# Editing a minibinder against an Alicyclobacillus peptidase A2 domain protein

The target, a peptidase A2 domain-containing protein from Alicyclobacillus: MVQAVALVRGRVVDDVFQMTLHINGKPVHPVVLDTGAATLILNGEIARRLHLPNLGAIQVVGVGGAASAFRSKCDLKLGNRLFRDVPCVVIKRFSKQGLLGLKFFRDNQLGIMLNPRMQTLRVYRT

The starting binder, 65 residues long: MAERKELRVEGVRVDVVYEPDDGDTRFAIAFRDGEDPFFFFMWSSRPLTDEELAELVRALMPDAE

The two are predicted to dock like this:
């Protein structure tokens, strides 16, 4: 039914899993695993450093109100698994470097298992 | 709206929460191995039967010797 395809080691800090991801071949840390509806979110500093293209301005609405953002794309390495041309959203003043949401996994037909004691995220093809 | 059910798989209580998610169903599955919690998330375009859920959980359990 499901097959393990990647293992990601990270840390659980205040009940939130955070990890290092390679985006366009460069490490980004911390990237927080989010159980909300987000896909991949990166901040403005990361977008400049990685030369992410601006593929259209958008507004995103969160707890603190609307924020200026733009759509972009990147290559994402999750564990040893490479995903090419991954859609993402750049929120210029986002306080964390990155956030990887459950919508990313849904869009790629992936399941995930969080093991808080071992501090791992196992990724499955579903 | 989220729906909840409980299963027993290999003597372990398994909690399942599922809800519609844009044409799919999202499954959030929680179980314990001793005191160690495990949380699994996946999506399916069709409902899974209790037997299919039990088989999924069996494949996810760490003690598959």
């Amino acid at each position: 039914m499901v097959q393990a395809v990647a293992l990601v080691r990270g840390r659980v800090v205040d009940d939130v899993f955070q990890m290092t991801l390679h985006i366009n071949g460069k490490p980004v840390h911390p990237v927080v695993l989010d159980t909300g509806a987000a896909t991949l979110i990166l901040n403005g500093e990361i977008a400049r450093r990685l030369h992410l293209p601006n593929l259209g301005a958008i507004q995103v609405v969160g707890v603190g109100g609307a924020a200026s953002a733009f759509r972009s794309k990147c290559d994402l390495k999750l564990g040893n698994r490479l995903f090419r041309d991954v859609p993402c959203v750049v929120i210029k003043r986002f306080s964390k470097q990155g956030l990887l949401g459950l919508k990313f996994f849904r869009d790629n037909q992936l399941g995930i298992m969080l093991n808080p004691r071992m501090q791992t995220l196992r990724v499955y093809r579903t | 709206m989220a729906e909840r059910k409980e299963l027993r798989v290999e003597g372990v209580r398994v909690d399942v929460v599922y809800e519609p998610d844009d044409g799919d169903t999202r499954f959030a599955i929680a179980f314990r191995d001793g005191e160690d919690p495990f949380f699994f998330f996946m999506w399916s375009s069709r409902p899974l039967t209790d037997e299919e859920l039990a088989e999924l959980v069996r494949a996810l359990m760490p003690d598959a010797e």

The site centres on the target's strand from Gly111 to Asn115. The binder's fourth strand pairs with it, through backbone hydrogen bonds from Phe39 to target Leu114 and from Phe41 to target Ile112. Nearby, a target helix presents Leu102 and Arg106, the latter met by binder Asp21, Asp22 and Asp24. Every structure and outcome here comes from computation, and no affinity has been measured.

## D36N

Would you expect D36N to loosen the binder's hold? No, the predicted hold tightens. Binder Asp36, on the pairing strand, forms a salt bridge with target Arg117, whereas neutral asparagine simply rests against it. The bridge seems dispensable, though the contacts do not explain the gain. This variant becomes the current lead.

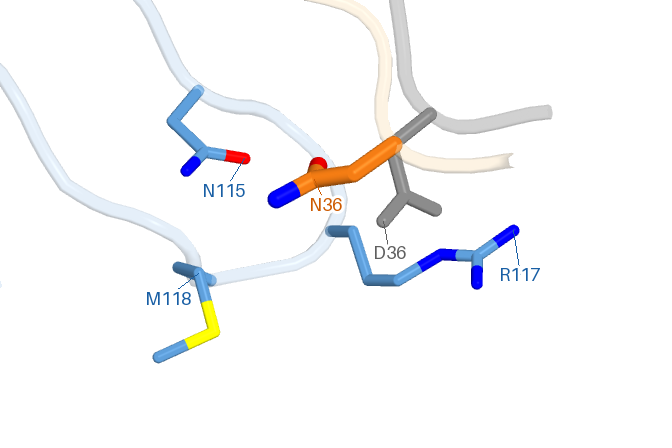
D36N near target Asn115, Arg117 and Met118, with the old side chain gray, the new one orange and target residues blue. In every panel, a dashed line is a polar contact in that particular model; the description keeps to bonds found in a majority of the models.

## P37W, F41W and M42Q

Tighter or looser after P37W, F41W and M42Q? Looser, the model predicts. Binder Pro37 lies against target Pro116, which tryptophan only grazes, and binder Asn36 leaves target Arg117. Trp41 and Gln42 keep their predecessors' contacts with target Ile112 and Thr126. No single edit can be blamed, and all are dropped.

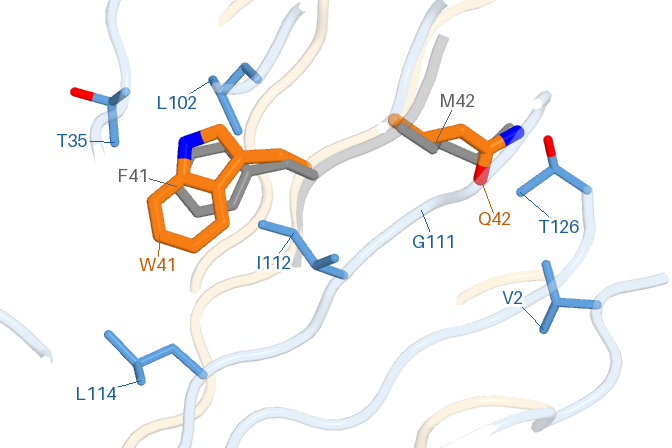
F41W and M42Q, with target Leu102, Ile112 and Thr126.

## F40Y

Is F40Y predicted to improve on the current lead? No, it is a large step backward, with no reliable bound arrangement. Binder Phe40 nestles among target Gly111, Ile112, Met113 and Tyr124. A hydroxyl may be hard to accommodate in this mostly nonpolar patch.

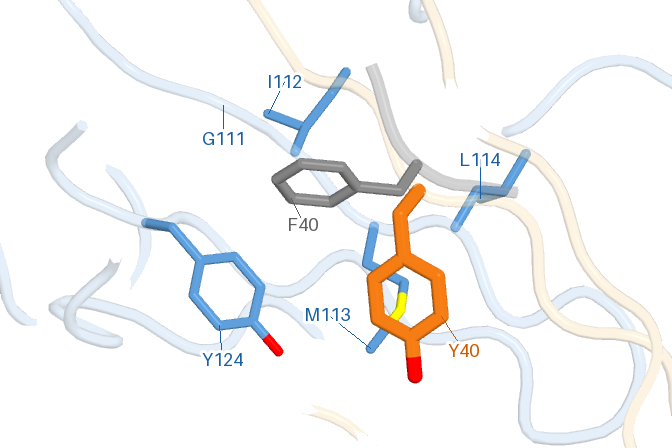
F40Y laid onto the earlier design's pose, with target Gly111, Ile112, Met113 and Tyr124.

## P37D

Does P37D make a tighter or a looser binder? Tighter, by prediction. Aspartate only brushes target Leu114, Asn115 and Pro116, while binder Asn36 moves from target Arg117 to Asn115. Removing proline may relax the strand, or the negative charge may suit nearby Arg117. The current lead now carries D36N and P37D.

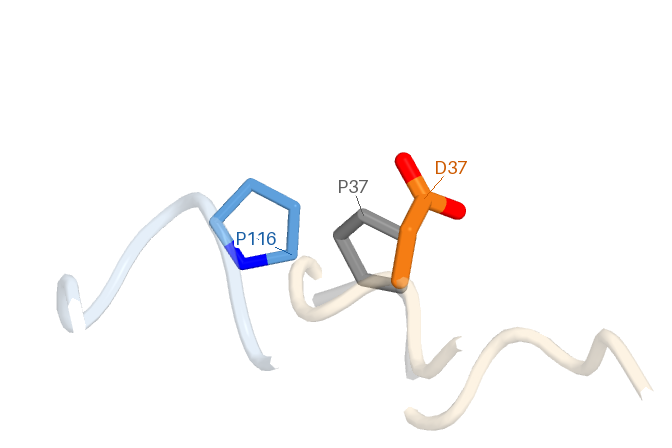
P37D beside target Pro116.

## F39Y

Should F39Y bind worse than the current lead? No, it should bind about the same. Either ring at binder position 39 leans on target Pro116, with the backbone bond to Leu114 intact. The hydroxyl appears to add nothing, so Phe39 stays.

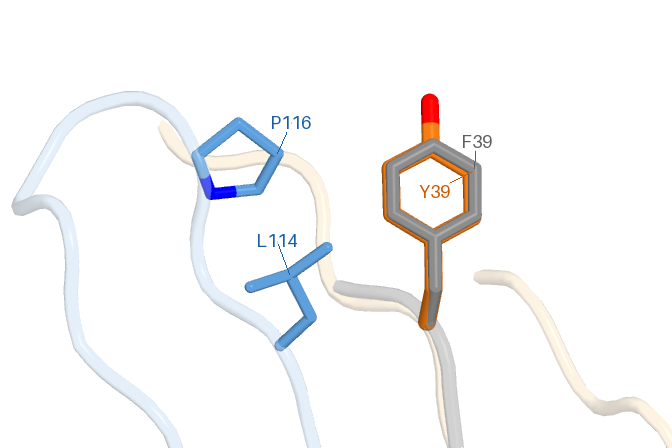
F39Y with target Leu114 and Pro116.

## F41G, L56Y and L60I

Would you expect F41G, L56Y and L60I to loosen the hold? Yes, the predicted hold is far weaker, and the model cannot place the binder with confidence. Glycine removes the ring that meets target Ile112. The other edits reshape the binder's helix where Leu56 touches target Val2 and Leu60 touches Met113 and Tyr124. Any of the three could be responsible.

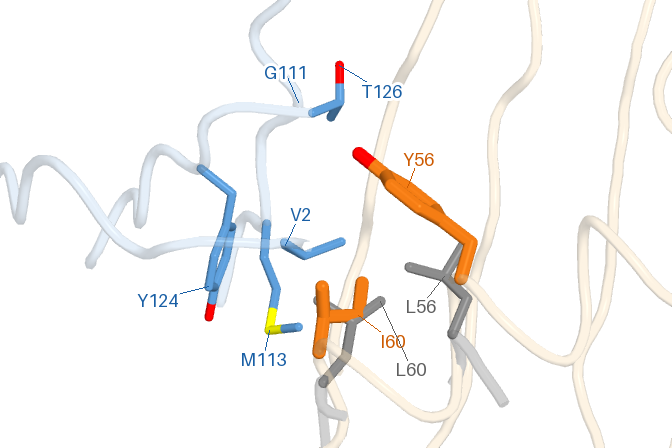
L60I and L56Y, with target Val2, Met113 and Tyr124.

## F39W

Tighter or looser after F39W? The prediction is looser. Tryptophan keeps both the backbone bond to target Leu114 and the contact with Pro116, so the contacts leave the loss unexplained. Since tyrosine is tolerated, the larger double ring may be the difficulty.

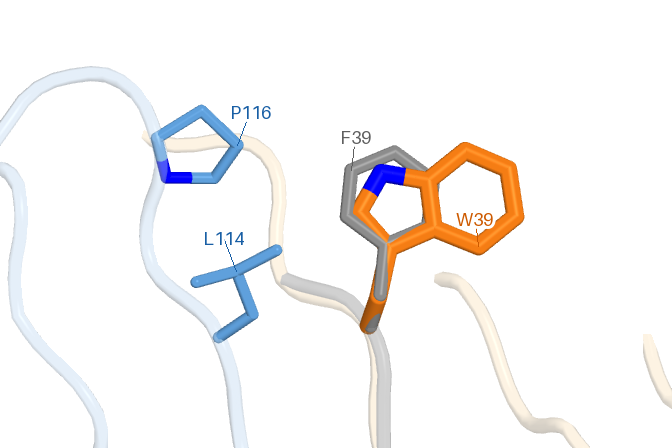
F39W with target Leu114 and Pro116.

## D22N, E35D and F41L

Do D22N, E35D and F41L improve on the current lead? No, predicted binding is roughly equal. In the binder's loops, Asn22 preserves the backbone-mediated hydrogen bond with target Arg106, while the shorter Asp35 touches target Arg117 without Glu35's salt bridge. Leu41 retains the backbone bond to target Ile112, but its side chain meets Leu102 instead. None is kept.

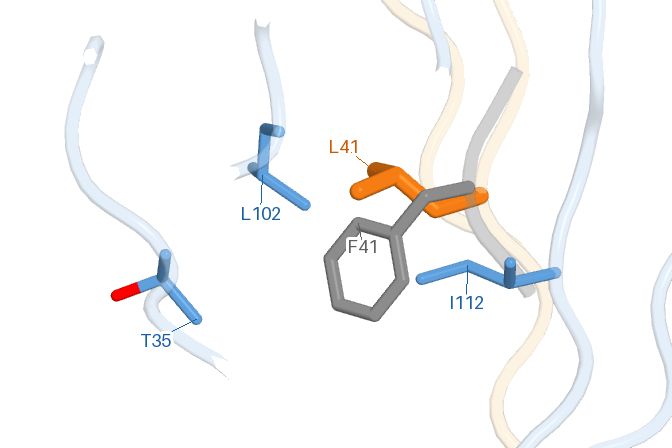
F41L with target Thr35, Leu102 and Ile112.

## F40I

Is the F40I variant a tighter or a looser binder? Neither, as modelled. Of Phe40's target partners, isoleucine keeps only Met113, and binder Phe31 loses its own contact with that methionine. Nonpolar character may matter more here than filling the whole patch. Phe40 remains.

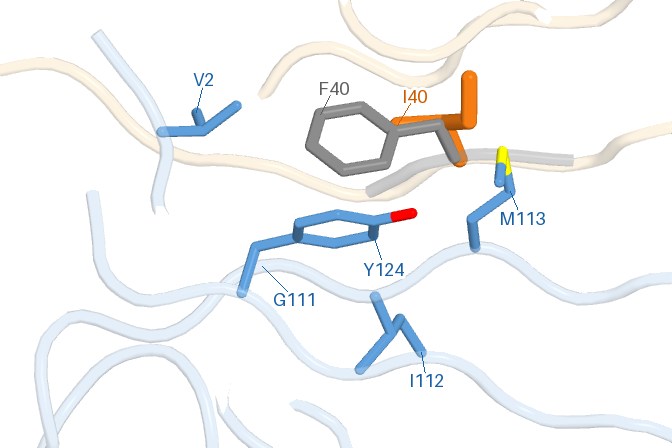
F40I with target Gly111, Ile112, Met113 and Tyr124.

## D24N, E35D and F40Y

Should D24N, E35D and F40Y together bind worse? Yes, worse binding is expected. Binder Asn24 gives up the salt bridge to target Arg106 and hardly reaches it, while Asp21 and Asp22 lose their hydrogen bonds there. Asp35 forfeits the bridge to target Arg117. Binder Met42 leaves target Thr126, and Leu60 gains Val2.

This time Tyr40 retains phenylalanine's contacts, so it can fit, although both variants containing it fall behind. The weakened grip on Arg106 may also contribute.

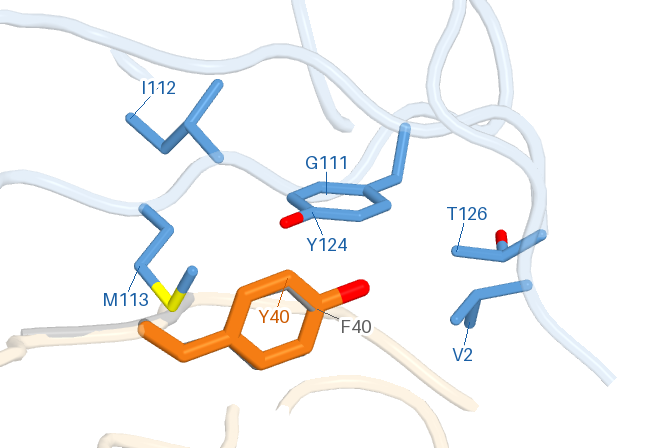
F40Y with target Gly111, Ile112, Met113 and Tyr124.

## F41Y, W43Y and L60N

Would you expect F41Y, W43Y and L60N to loosen the hold? Yes, greatly, in the prediction. The strand pairing slips by two residues: Tyr41 now bonds to target Leu114, and Tyr43 takes over Ile112. Tyr43 still meets target Leu102 and Phe105 but lacks Trp43's contact with Arg106, and binder Asp21 loses its bonds to that arginine. New hydrogen bonds, from Asn60 to target Arg122 and Tyr124 and from Asn36 to Arg117, apparently cannot compensate.

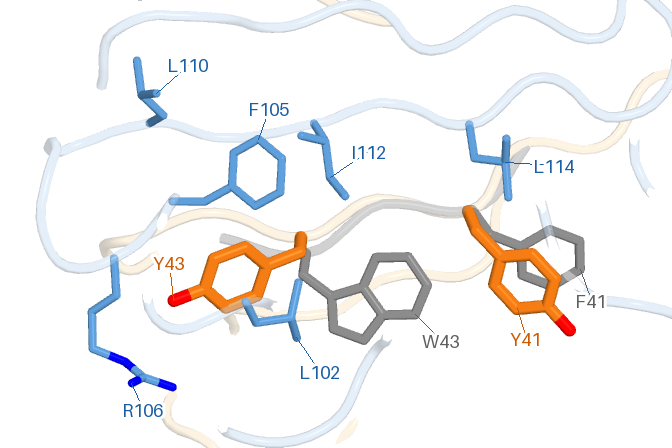
W43Y and F41Y, with the old binder laid onto the new pose, near target Leu102, Phe105, Arg106, Ile112 and Leu114.

## F38N

Tighter or looser after F38N? Neither, really, according to the model. Binder Phe38 spans target Met113 and Asn115, while asparagine reaches only Met113. This strand position seems not to need a ring, but the edit brings no gain and is set aside.

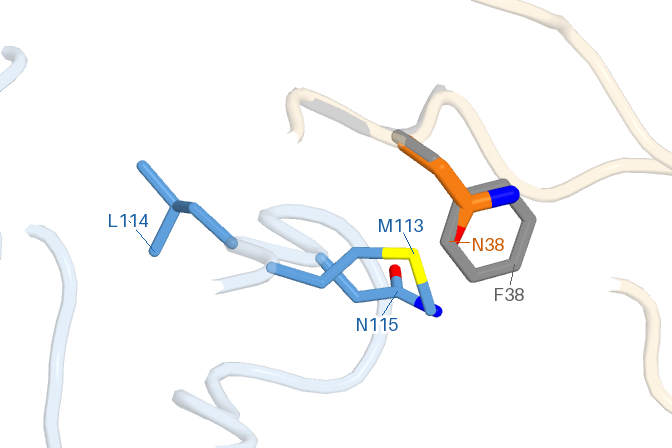
F38N with target Met113, Leu114 and Asn115.

## L56F

Is L56F an improvement on the current lead? No, predicted binding falls sharply. Phenylalanine on the binder's helix still touches target Val2, though binder Met42 loses target Thr126. That small change hardly explains so large a drop. Perhaps the ring crowds the helix against the binder's own sheet, which would also fit the poor variant containing L56Y.

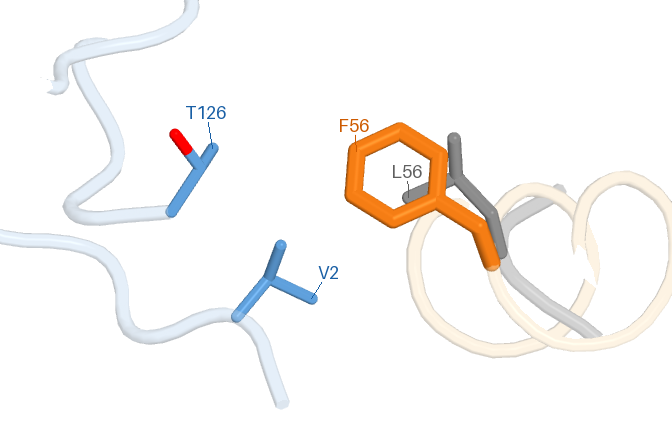
L56F with target Val2 and Thr126.

## F41Y

Does F41Y alone give a tighter or a looser binder? Neither, as predicted affinity matches the current lead. Tyrosine keeps the backbone bond and side-chain contact with target Ile112. This edit is therefore not enough by itself to cause the earlier slip in pairing. Phe41 stays.

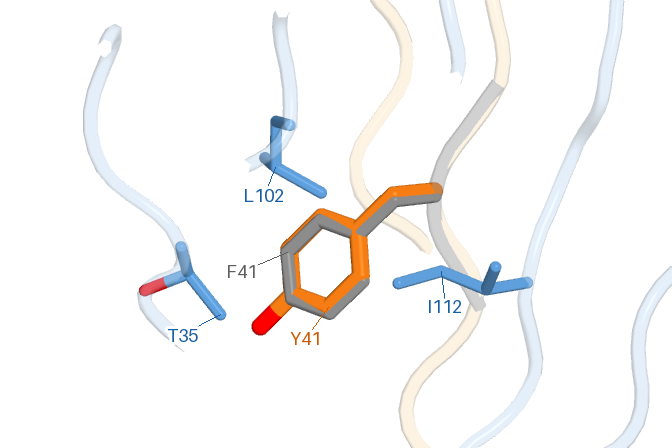
F41Y with target Thr35, Leu102 and Ile112.

## F40K

Should F40K bind worse than the current lead? Yes, it is expected to be far worse, and no trustworthy complex emerges. Lysine brings a charge to the spot where phenylalanine meets target Ile112, Met113 and Tyr124. Burying it is probably costly, consistent with isoleucine being tolerated and tyrosine faring poorly.

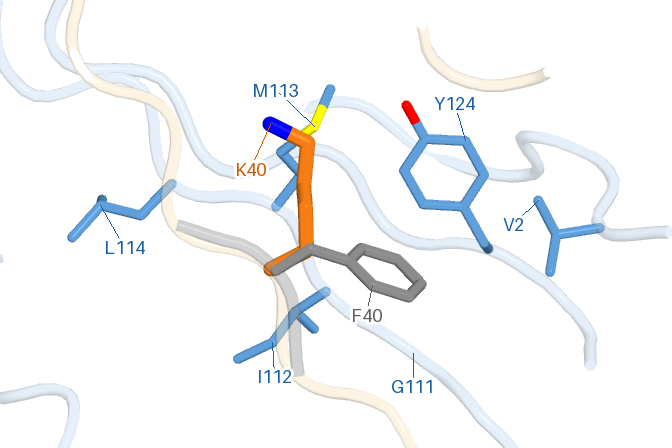
F40K laid onto the earlier design's pose, with target Ile112, Met113 and Tyr124.

## D21W, D22Q and M42H

Would you expect D21W, D22Q and M42H to loosen the hold? Yes, the computed hold is much weaker. Trp21 spreads over target Ala37, Leu102, Lys103 and Arg106 but sacrifices aspartate's salt bridge and hydrogen bond to Arg106, and binder Asp24 no longer nestles against that arginine. Gln22 keeps its hydrogen bond, and His42 still meets target Thr126. Added surface seems a poor substitute for charge pairing, though no edit is isolated.

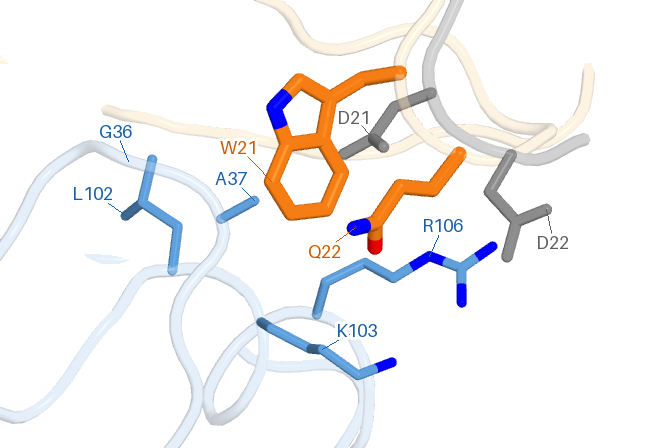
D21W and D22Q, with target Ala37, Leu102, Lys103 and Arg106.

## F41W, M42F and W43F

Tighter or looser after F41W, M42F and W43F? Tighter, the model predicts, and all three are kept. Trp41 preserves the backbone bond to target Ile112 and extends its reach from that residue to Thr35, Leu102 and Leu114. The smaller Phe43 retains target Leu102 and Arg106 but releases Phe105. Phe42 only skims target Gly111 and Thr126, and binder Arg26 gains Leu102.

Trp41 makes none of these extra contacts in the earlier variant that retains Trp43. Shrinking position 43 may give it room, but the credit belongs to the combination.

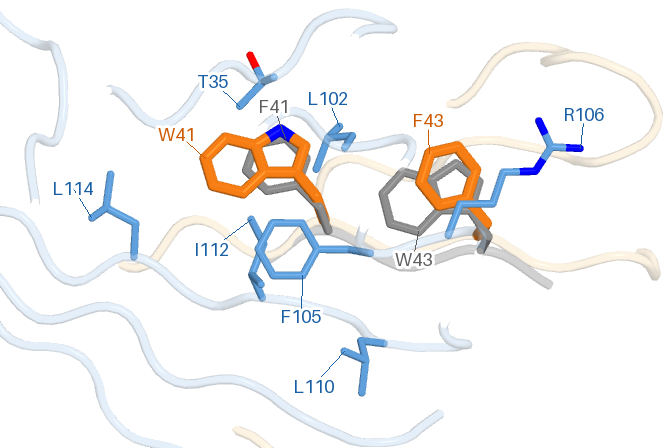
F41W and W43F, with target Thr35, Leu102, Phe105, Arg106, Ile112 and Leu114.

## The final design

The best design carries D36N, P37D, F41W, M42F and W43F. It is predicted to bind far better than the start, with a confidently modelled interface.

Its sequence: MAERKELRVEGVRVDVVYEPDDGDTRFAIAFRDGENDFFFWFFSSRPLTDEELAELVRALMPDAE

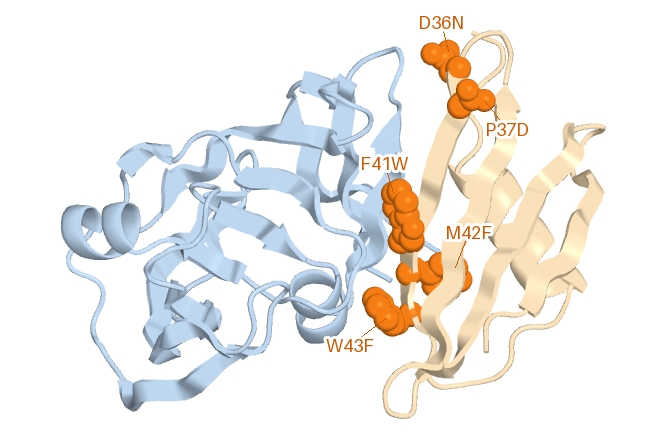
The whole final complex, with the target pale blue, the binder pale orange and side chains that differ from the start as orange spheres.

## What this target wants

The predictions favor a paired strand, with binder positions 39 and 41 bonded to the backbone of target Leu114 and Ile112. Position 40 wants a nonpolar side chain, phenylalanine or isoleucine, against target Met113. Position 39 takes phenylalanine or tyrosine. Position 41 accepts several sizeable side chains, and does best as tryptophan alongside Phe42 and Phe43, where it reaches target Leu102.

Around this core, the predictions favor aspartates at binder positions 21 and 24 facing target Arg106, Asn36 and Asp37 at the start of the strand, and leucines at 56 and 60 toward target Val2, Met113 and Tyr124. Position 38 is more forgiving. They disfavor lysine or tyrosine at 40, tryptophan at 39, an aromatic ring at 56, and combinations that shift the strand pairing or weaken the grip on Arg106.